Side-chain swaps in a minibinder designed against Cas4

The target is the CRISPR-associated exonuclease Cas4 from Candidatus Marsarchaeota, possibly a single domain of it.

Target sequence: MLKQFRGYNMVLEGPTVSVGYIVECAARTLGFTSEDPVKRAIGRIIHERVERELKSSSRVFGKIASIEMLYESENLGLRGVPDIVLSDGTPVEIKSGEVPKQGVYFLHQLQVCLYALLLEDVLEWDIDRGYVYYTRTREKKDVKLGEELRIKSLKTLRTAKKLKTQEEVYQV

Starting binder sequence: VDVEKLVESALSPEARMAAYYMILAPDLFGDDDDDDEDSPRLLRKAQKRFLKKYKKAQKRAKR

Backbone model:
């Protein structure tokens, strides 16, 4: 049976995958390497501190609905744990690494868009943007969730499901 | 290179994964609005890398 998501003509059959898995597949394709375990641990510490700071103050982001909460969608076959979800459903991702000269790195845009698609399905309302918060500059950057980015995100999700299926067979 | 034919011709899950990564590459790099002016070069490099893995996996599977 052909499954369509929100008027997109796209088949999303296959195993449920996490946003993290999809981003890892995309990163591997783009030629990025795994981070040093020490750098990962430091990043988590910074990340947790920034989350506490943002939770205690409404100056940067308005009202927060959740922090590090699991969301799952059977329709998409997608699950994920967004860093922050605002009361209007807007996803926020905190990034402690290198900051681009302008805008938001594409991989970060992809991640935020996948969370937005997930949240739109789970919450049953439209989300027109997401945010990336770069800790080094303390800058809140908008990610406009336009049609092109949404289509790329769904295509990436579709291919990630096929990759996941092959990984399960290969490792058996 | 017709990546869909590579998927259809894959003799192993390893080869099929390599072909799927070659499908994923243009989805990620193939937009004129990319924020990296090196995207066409990086796309070709990524595709060459996964094609090499595909051929190696096909050779291994032919035994």

All structures and outcomes here are computed predictions, and none comes from an experiment.

Trial 1. Lys53Ile, in helix 3 of the binder, improves predicted binding over the starting design. Neither side chain makes steady contact with the target, so the contacts do not explain the gain. The variant becomes the parent, the best design so far and the basis for the next swap.

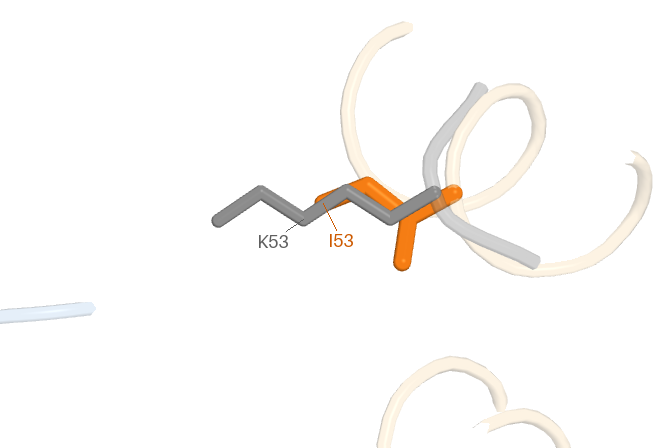
Lys53Ile, with no target residue near enough to draw; close-ups show the old side chain in gray, the new one in orange and target residues in blue. Dashes in these pictures mark polar contacts in a single prediction; the text follows the consensus of the predictions, so the two can differ.

Trial 2. With Arg16Gln, in binder helix 2, predicted binding is greatly reduced. Arg16 lies against target Gln166 and hydrogen-bonds to it, whereas the variant cannot be placed on the target with confidence. Glutamine can also form hydrogen bonds, so the loss may reflect its shorter reach or lack of charge. Arg16 stays.

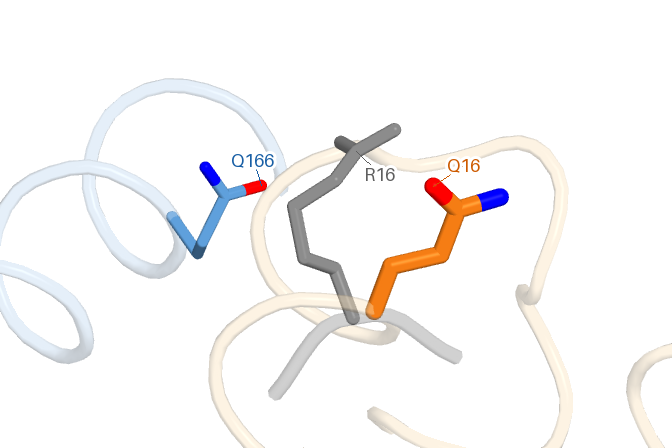
Arg16Gln, overlaid on the parent's pose, with target Gln166.

Trial 3. Met17Arg, in helix 2, reduces predicted binding. Met17 rests against target Leu163, Gln166 and Glu167. Arginine keeps these neighbors and forms a salt bridge with Glu167, but it also brings a positive charge near target Arg28, and binder Glu14 loses contact with target Tyr170. Repulsion and a poorer fit may outweigh the new ion pair. The parent is unchanged.

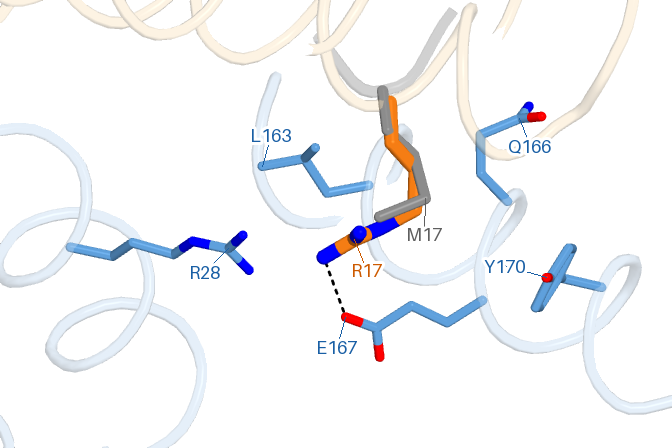
Met17Arg with target Arg28, Leu163, Gln166, Glu167 and Tyr170.

Trial 4. Predicted binding is sharply reduced by Ile23Gln, also in helix 2. Ile23 only grazes target Thr159, yet the variant has no reliable placement. So slight a contact hardly explains the loss, and the isoleucine may instead support the binder's own fold. It is retained.

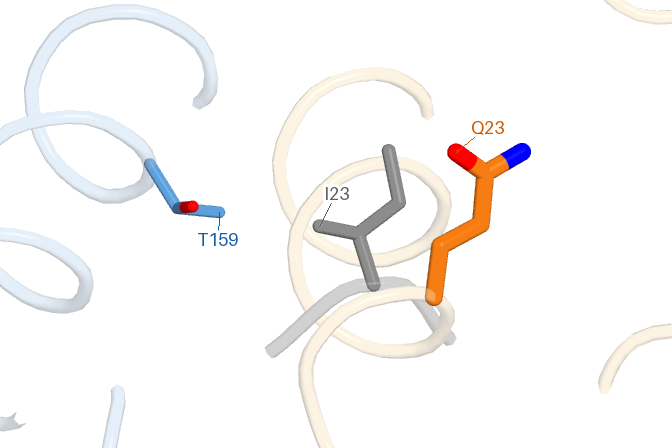
Ile23Gln, overlaid on the parent's pose, with target Thr159.

Trial 5. Leu28Ala, at the end of helix 2, leaves predicted binding much reduced. Leu28 sits against target Ala26, Thr29 and Leu30, a largely nonpolar patch, and with alanine the model finds no convincing complex. A methyl group is probably too small to cover this surface. The swap is dropped.

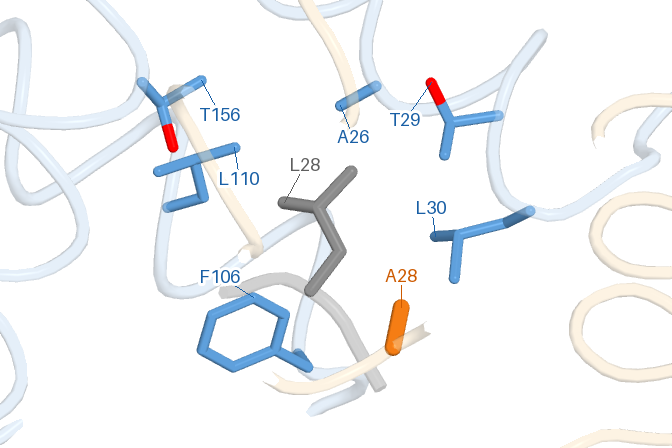
Leu28Ala, overlaid on the parent's pose, with target Ala26, Thr29, Leu30, Phe106, Leu110 and Thr156.

Trial 6. Arg49Tyr, in helix 3, reduces predicted binding. Arg49 hydrogen-bonds to the backbone of target Thr29, while tyrosine makes no lasting contact with the target. A long, flexible hydrogen-bond donor seems better able to reach that backbone than a rigid ring. The parent keeps Arg49.

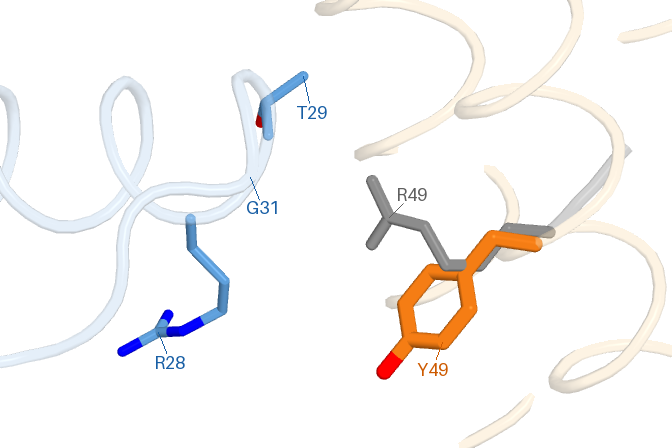
Arg49Tyr with target Arg28, Thr29 and Gly31.

Trial 7. Met17Leu brings a large reduction in predicted binding. Leucine meets the same target residues as methionine, namely Leu163, Gln166 and Glu167, so the contacts offer no explanation. Taken with trial 3, the result suggests that this site prefers a chain that is both unbranched and uncharged. Met17 remains.

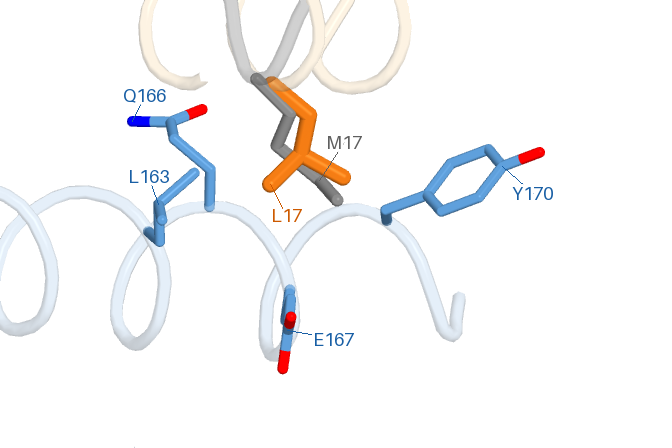
Met17Leu with target Leu163, Gln166, Glu167 and Tyr170.

Trial 8. With Leu28His, predicted binding is again strongly reduced. Histidine gives up leucine's contacts with target Ala26, Thr29 and Leu30 and only brushes Phe106 and Lys152. Binder Ala46 now meets target Thr29, which evidently does not compensate. Together with the alanine result, this suggests that the patch needs both bulk and nonpolar character. Leu28 is kept.

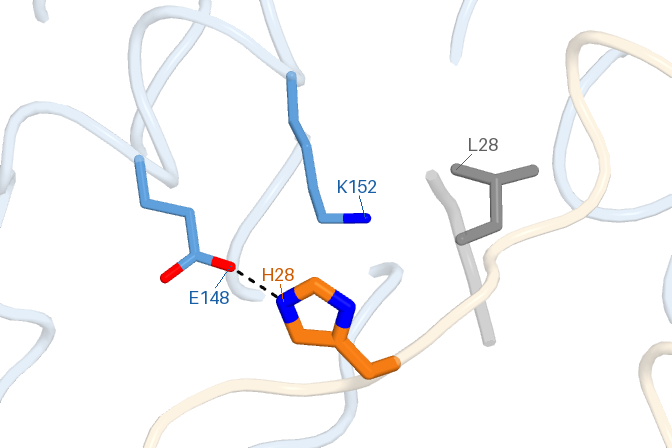
Leu28His, with the parent overlaid on the new pose, beside target Glu148 and Lys152.

Trial 9. Leu24Phe, in helix 2, greatly reduces predicted binding. Leu24 fits against target Cys25, Thr156 and Thr159. Phenylalanine keeps Thr159 but trades the others for Leu163. Binder Asp27 gains a hydrogen bond to target Thr159, while the bond from binder Arg16 to target Gln166 and the contact of binder Glu14 with target Tyr170 disappear. The rigid ring probably fits poorly and disturbs the seating of the helix. The swap is not carried forward.

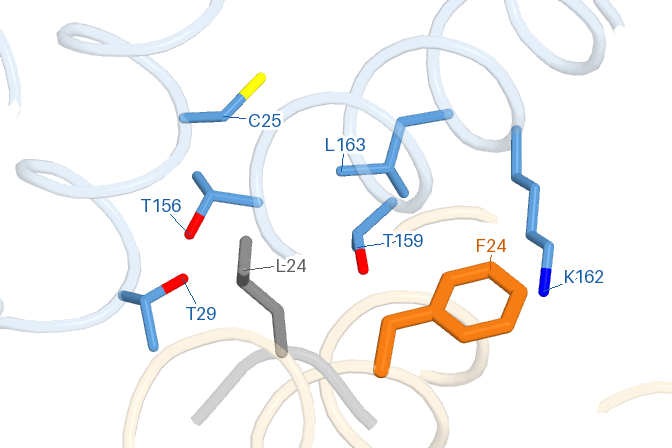
Leu24Phe with target Cys25, Thr29, Thr156, Thr159, Lys162 and Leu163.

Trial 10. Leu24Met improves predicted binding. Methionine preserves the contacts with target Cys25, Thr156 and Thr159 and extends to Thr29 and Ala160, and binder Tyr21 also comes against target Thr29. A slender, flexible nonpolar chain appears to reach farther between the target's helices than leucine, without the disruption seen with phenylalanine. This variant, which also carries Ile53, is the new parent.

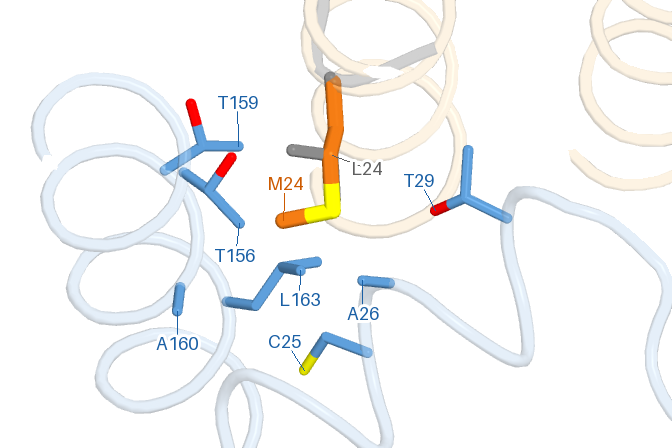
Leu24Met with target Cys25, Ala26, Thr29, Thr156, Thr159, Ala160 and Leu163.

Trial 11. Predicted binding is heavily reduced by Tyr21Phe, in helix 2. In the parent, Tyr21 lies against target Cys25, Arg28, Thr29 and Leu163, while the variant's placement is uncertain. The swap removes only the hydroxyl, which points to a role for that group. Tyr21 hydrogen-bonds to target Arg28 in the starting design, although that bond is not seen in the current parent. The tyrosine stays.

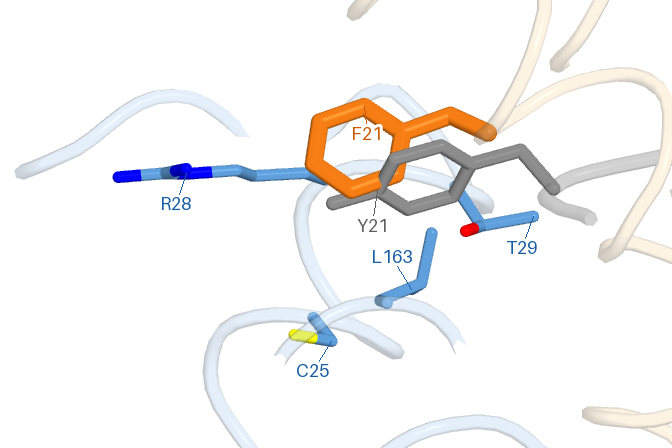
Tyr21Phe with target Cys25, Arg28, Thr29 and Leu163.

Trial 12. Tyr21Asn also reduces predicted binding by a wide margin. No dependable complex emerges. Asparagine offers a polar group, but is probably too short to span the surface that tyrosine covers between target Cys25, Arg28, Thr29 and Leu163. Neither a bare ring nor a small polar side chain seems sufficient, and the parent stands.

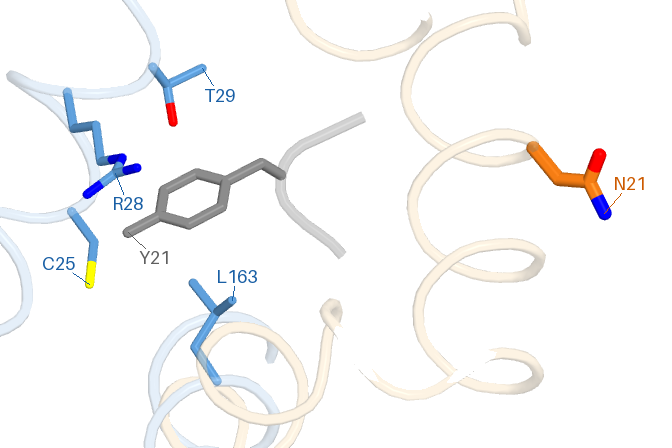
Tyr21Asn, overlaid on the parent's pose, with target Cys25, Arg28, Thr29 and Leu163.

Trial 13. Arg16Ile leaves predicted binding far lower. The model no longer settles on a binding position, and isoleucine's side chain cannot supply the hydrogen bond that Arg16 makes to target Gln166. Since glutamine also fares badly, the site appears to need a donor with arginine's length, and perhaps its charge. Arg16 is retained.

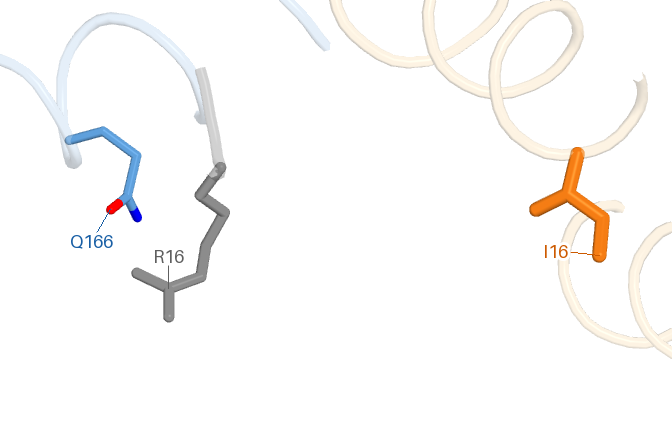
Arg16Ile, overlaid on the parent's pose, with target Gln166.

Trial 14. Met17Arg, now made in the parent containing Met24, greatly reduces predicted binding. This time the binder shifts on the target. In place of methionine's contacts with target Leu163, Gln166 and Glu167, arginine makes only a glancing one with Gln171. Binder Pro13, Tyr21 and Leu28 lose contact with target Tyr170, Thr29 and Phe106, respectively. The salt bridge of trial 3 does not recur, which suggests that it is a poor anchor. Met17 stays.

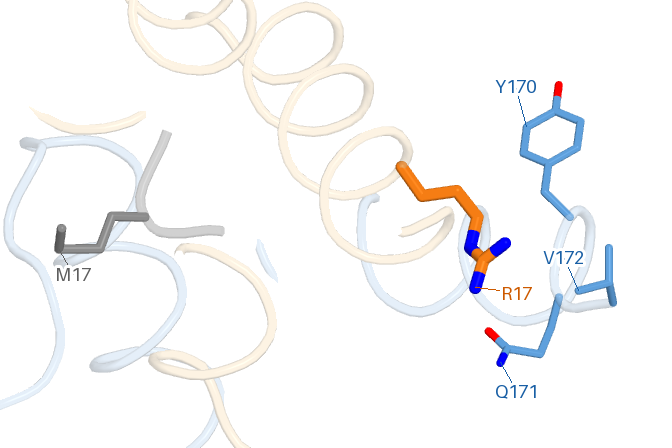
Met17Arg, with the parent overlaid on the new pose, beside target Tyr170, Gln171 and Val172.

Trial 15. Predicted binding is improved by Val3Ala, in helix 1. Neither residue has a steady target contact. Elsewhere, binder Tyr20 gains target Thr159, and binder Leu28 loses target Phe106. Alanine generally favors helices more than valine does, so the effect may act through the binder's fold, but the contacts do not establish a cause. The variant becomes the parent.

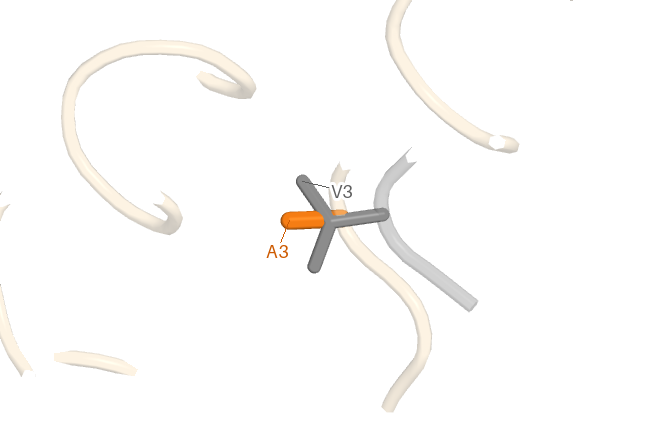
Val3Ala, with no target residue near enough to draw.

Trial 16. Ser39Asn, in helix 3, leaves predicted binding essentially unchanged. Both side chains are small and polar, and neither engages the target steadily, which is consistent with a neutral exchange. The parent keeps Ser39.

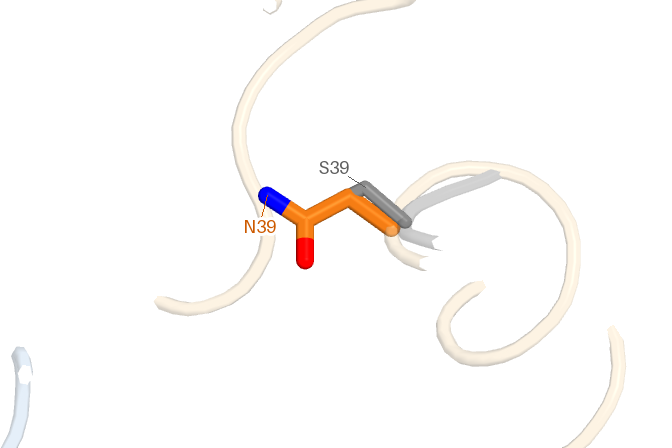
Ser39Asn, with no target residue near enough to draw.

Trial 17. With Tyr21Glu, predicted binding is steeply reduced. In this parent, Tyr21 contacts target Cys25, Arg28 and Leu163 and hydrogen-bonds to Arg28. Glutamate could in principle pair with that arginine, but the variant yields no trustworthy complex. With the phenylalanine and asparagine results, this suggests that the site needs the ring and the hydroxyl together. The swap is discarded.

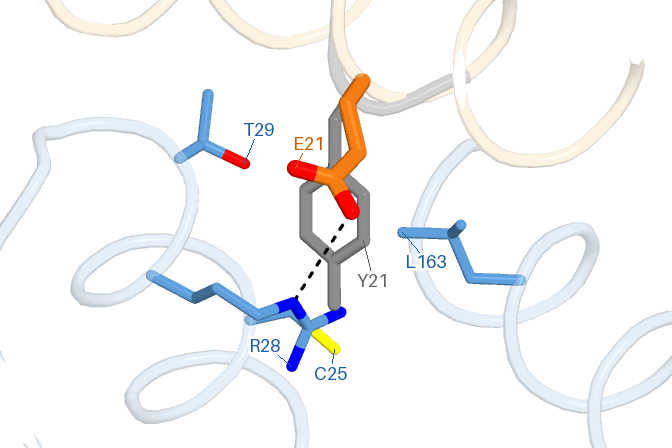
Tyr21Glu with target Cys25, Arg28, Thr29 and Leu163.

Trial 18. Arg16Gln, repeated in the current parent, again causes a large reduction in predicted binding. Arg16 still rests on target Gln166 and hydrogen-bonds to it, and the glutamine variant again cannot be positioned reliably. Adding Met24 and Ala3 thus does not appear to relieve the dependence on arginine. The parent is unchanged.

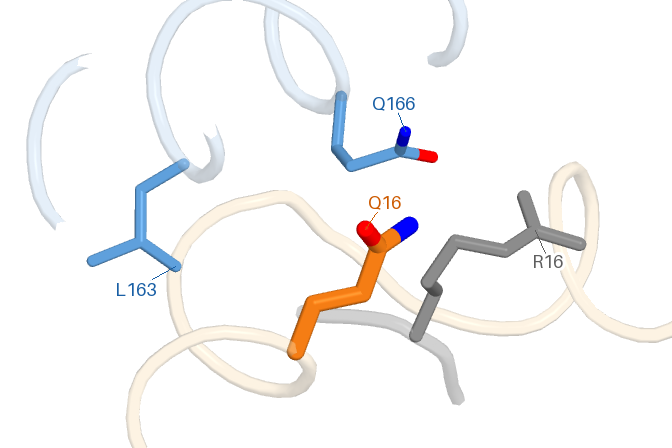
Arg16Gln, overlaid on the parent's pose, with target Leu163 and Gln166.

The best design is the variant from trial 15, which carries Val3Ala, Leu24Met and Lys53Ile. Its predicted binding is greatly improved over the start, and its interface is modelled with confidence.

Final binder sequence: VDAEKLVESALSPEARMAAYYMIMAPDLFGDDDDDDEDSPRLLRKAQKRFLKIYKKAQKRAKR

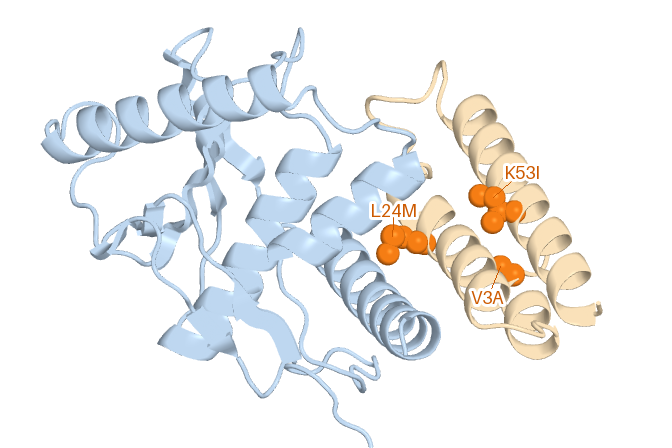
The final complex, with the target in pale blue, the binder in pale orange and the side chains that differ from the start as orange spheres.

The predictions favor a binder that lays helix 2 across the target surface formed by Cys25 to Leu30 and Lys155 to Tyr170. At binder position 16 they favor arginine, hydrogen-bonded to target Gln166, and at 21 tyrosine, whose ring covers target Cys25 and Leu163 and whose hydroxyl can bond to Arg28. Flexible, nonpolar methionine is preferred both at 17, against target Leu163, Gln166 and Glu167, and at 24, against Cys25, Thr156, Thr159 and Ala160. Position 28 favors leucine's nonpolar bulk on target Ala26, Thr29 and Leu30, and in helix 3 position 49 favors arginine, reaching the backbone of target Thr29. Binder Pro13, Tyr20, Asp27, Phe29 and Phe50 also make contacts, and binder Asp31 lies near the like-charged target Glu148, but none of these is tested.

The predictions disfavor shortening Arg16, placing leucine or a positive charge at 17, removing the ring or hydroxyl at 21, placing a phenyl ring at 24 or tyrosine at 49, and making 28 small or polar. They also favor Ile23 over glutamine, along with Ala3 and Ile53, for reasons that target contacts do not explain.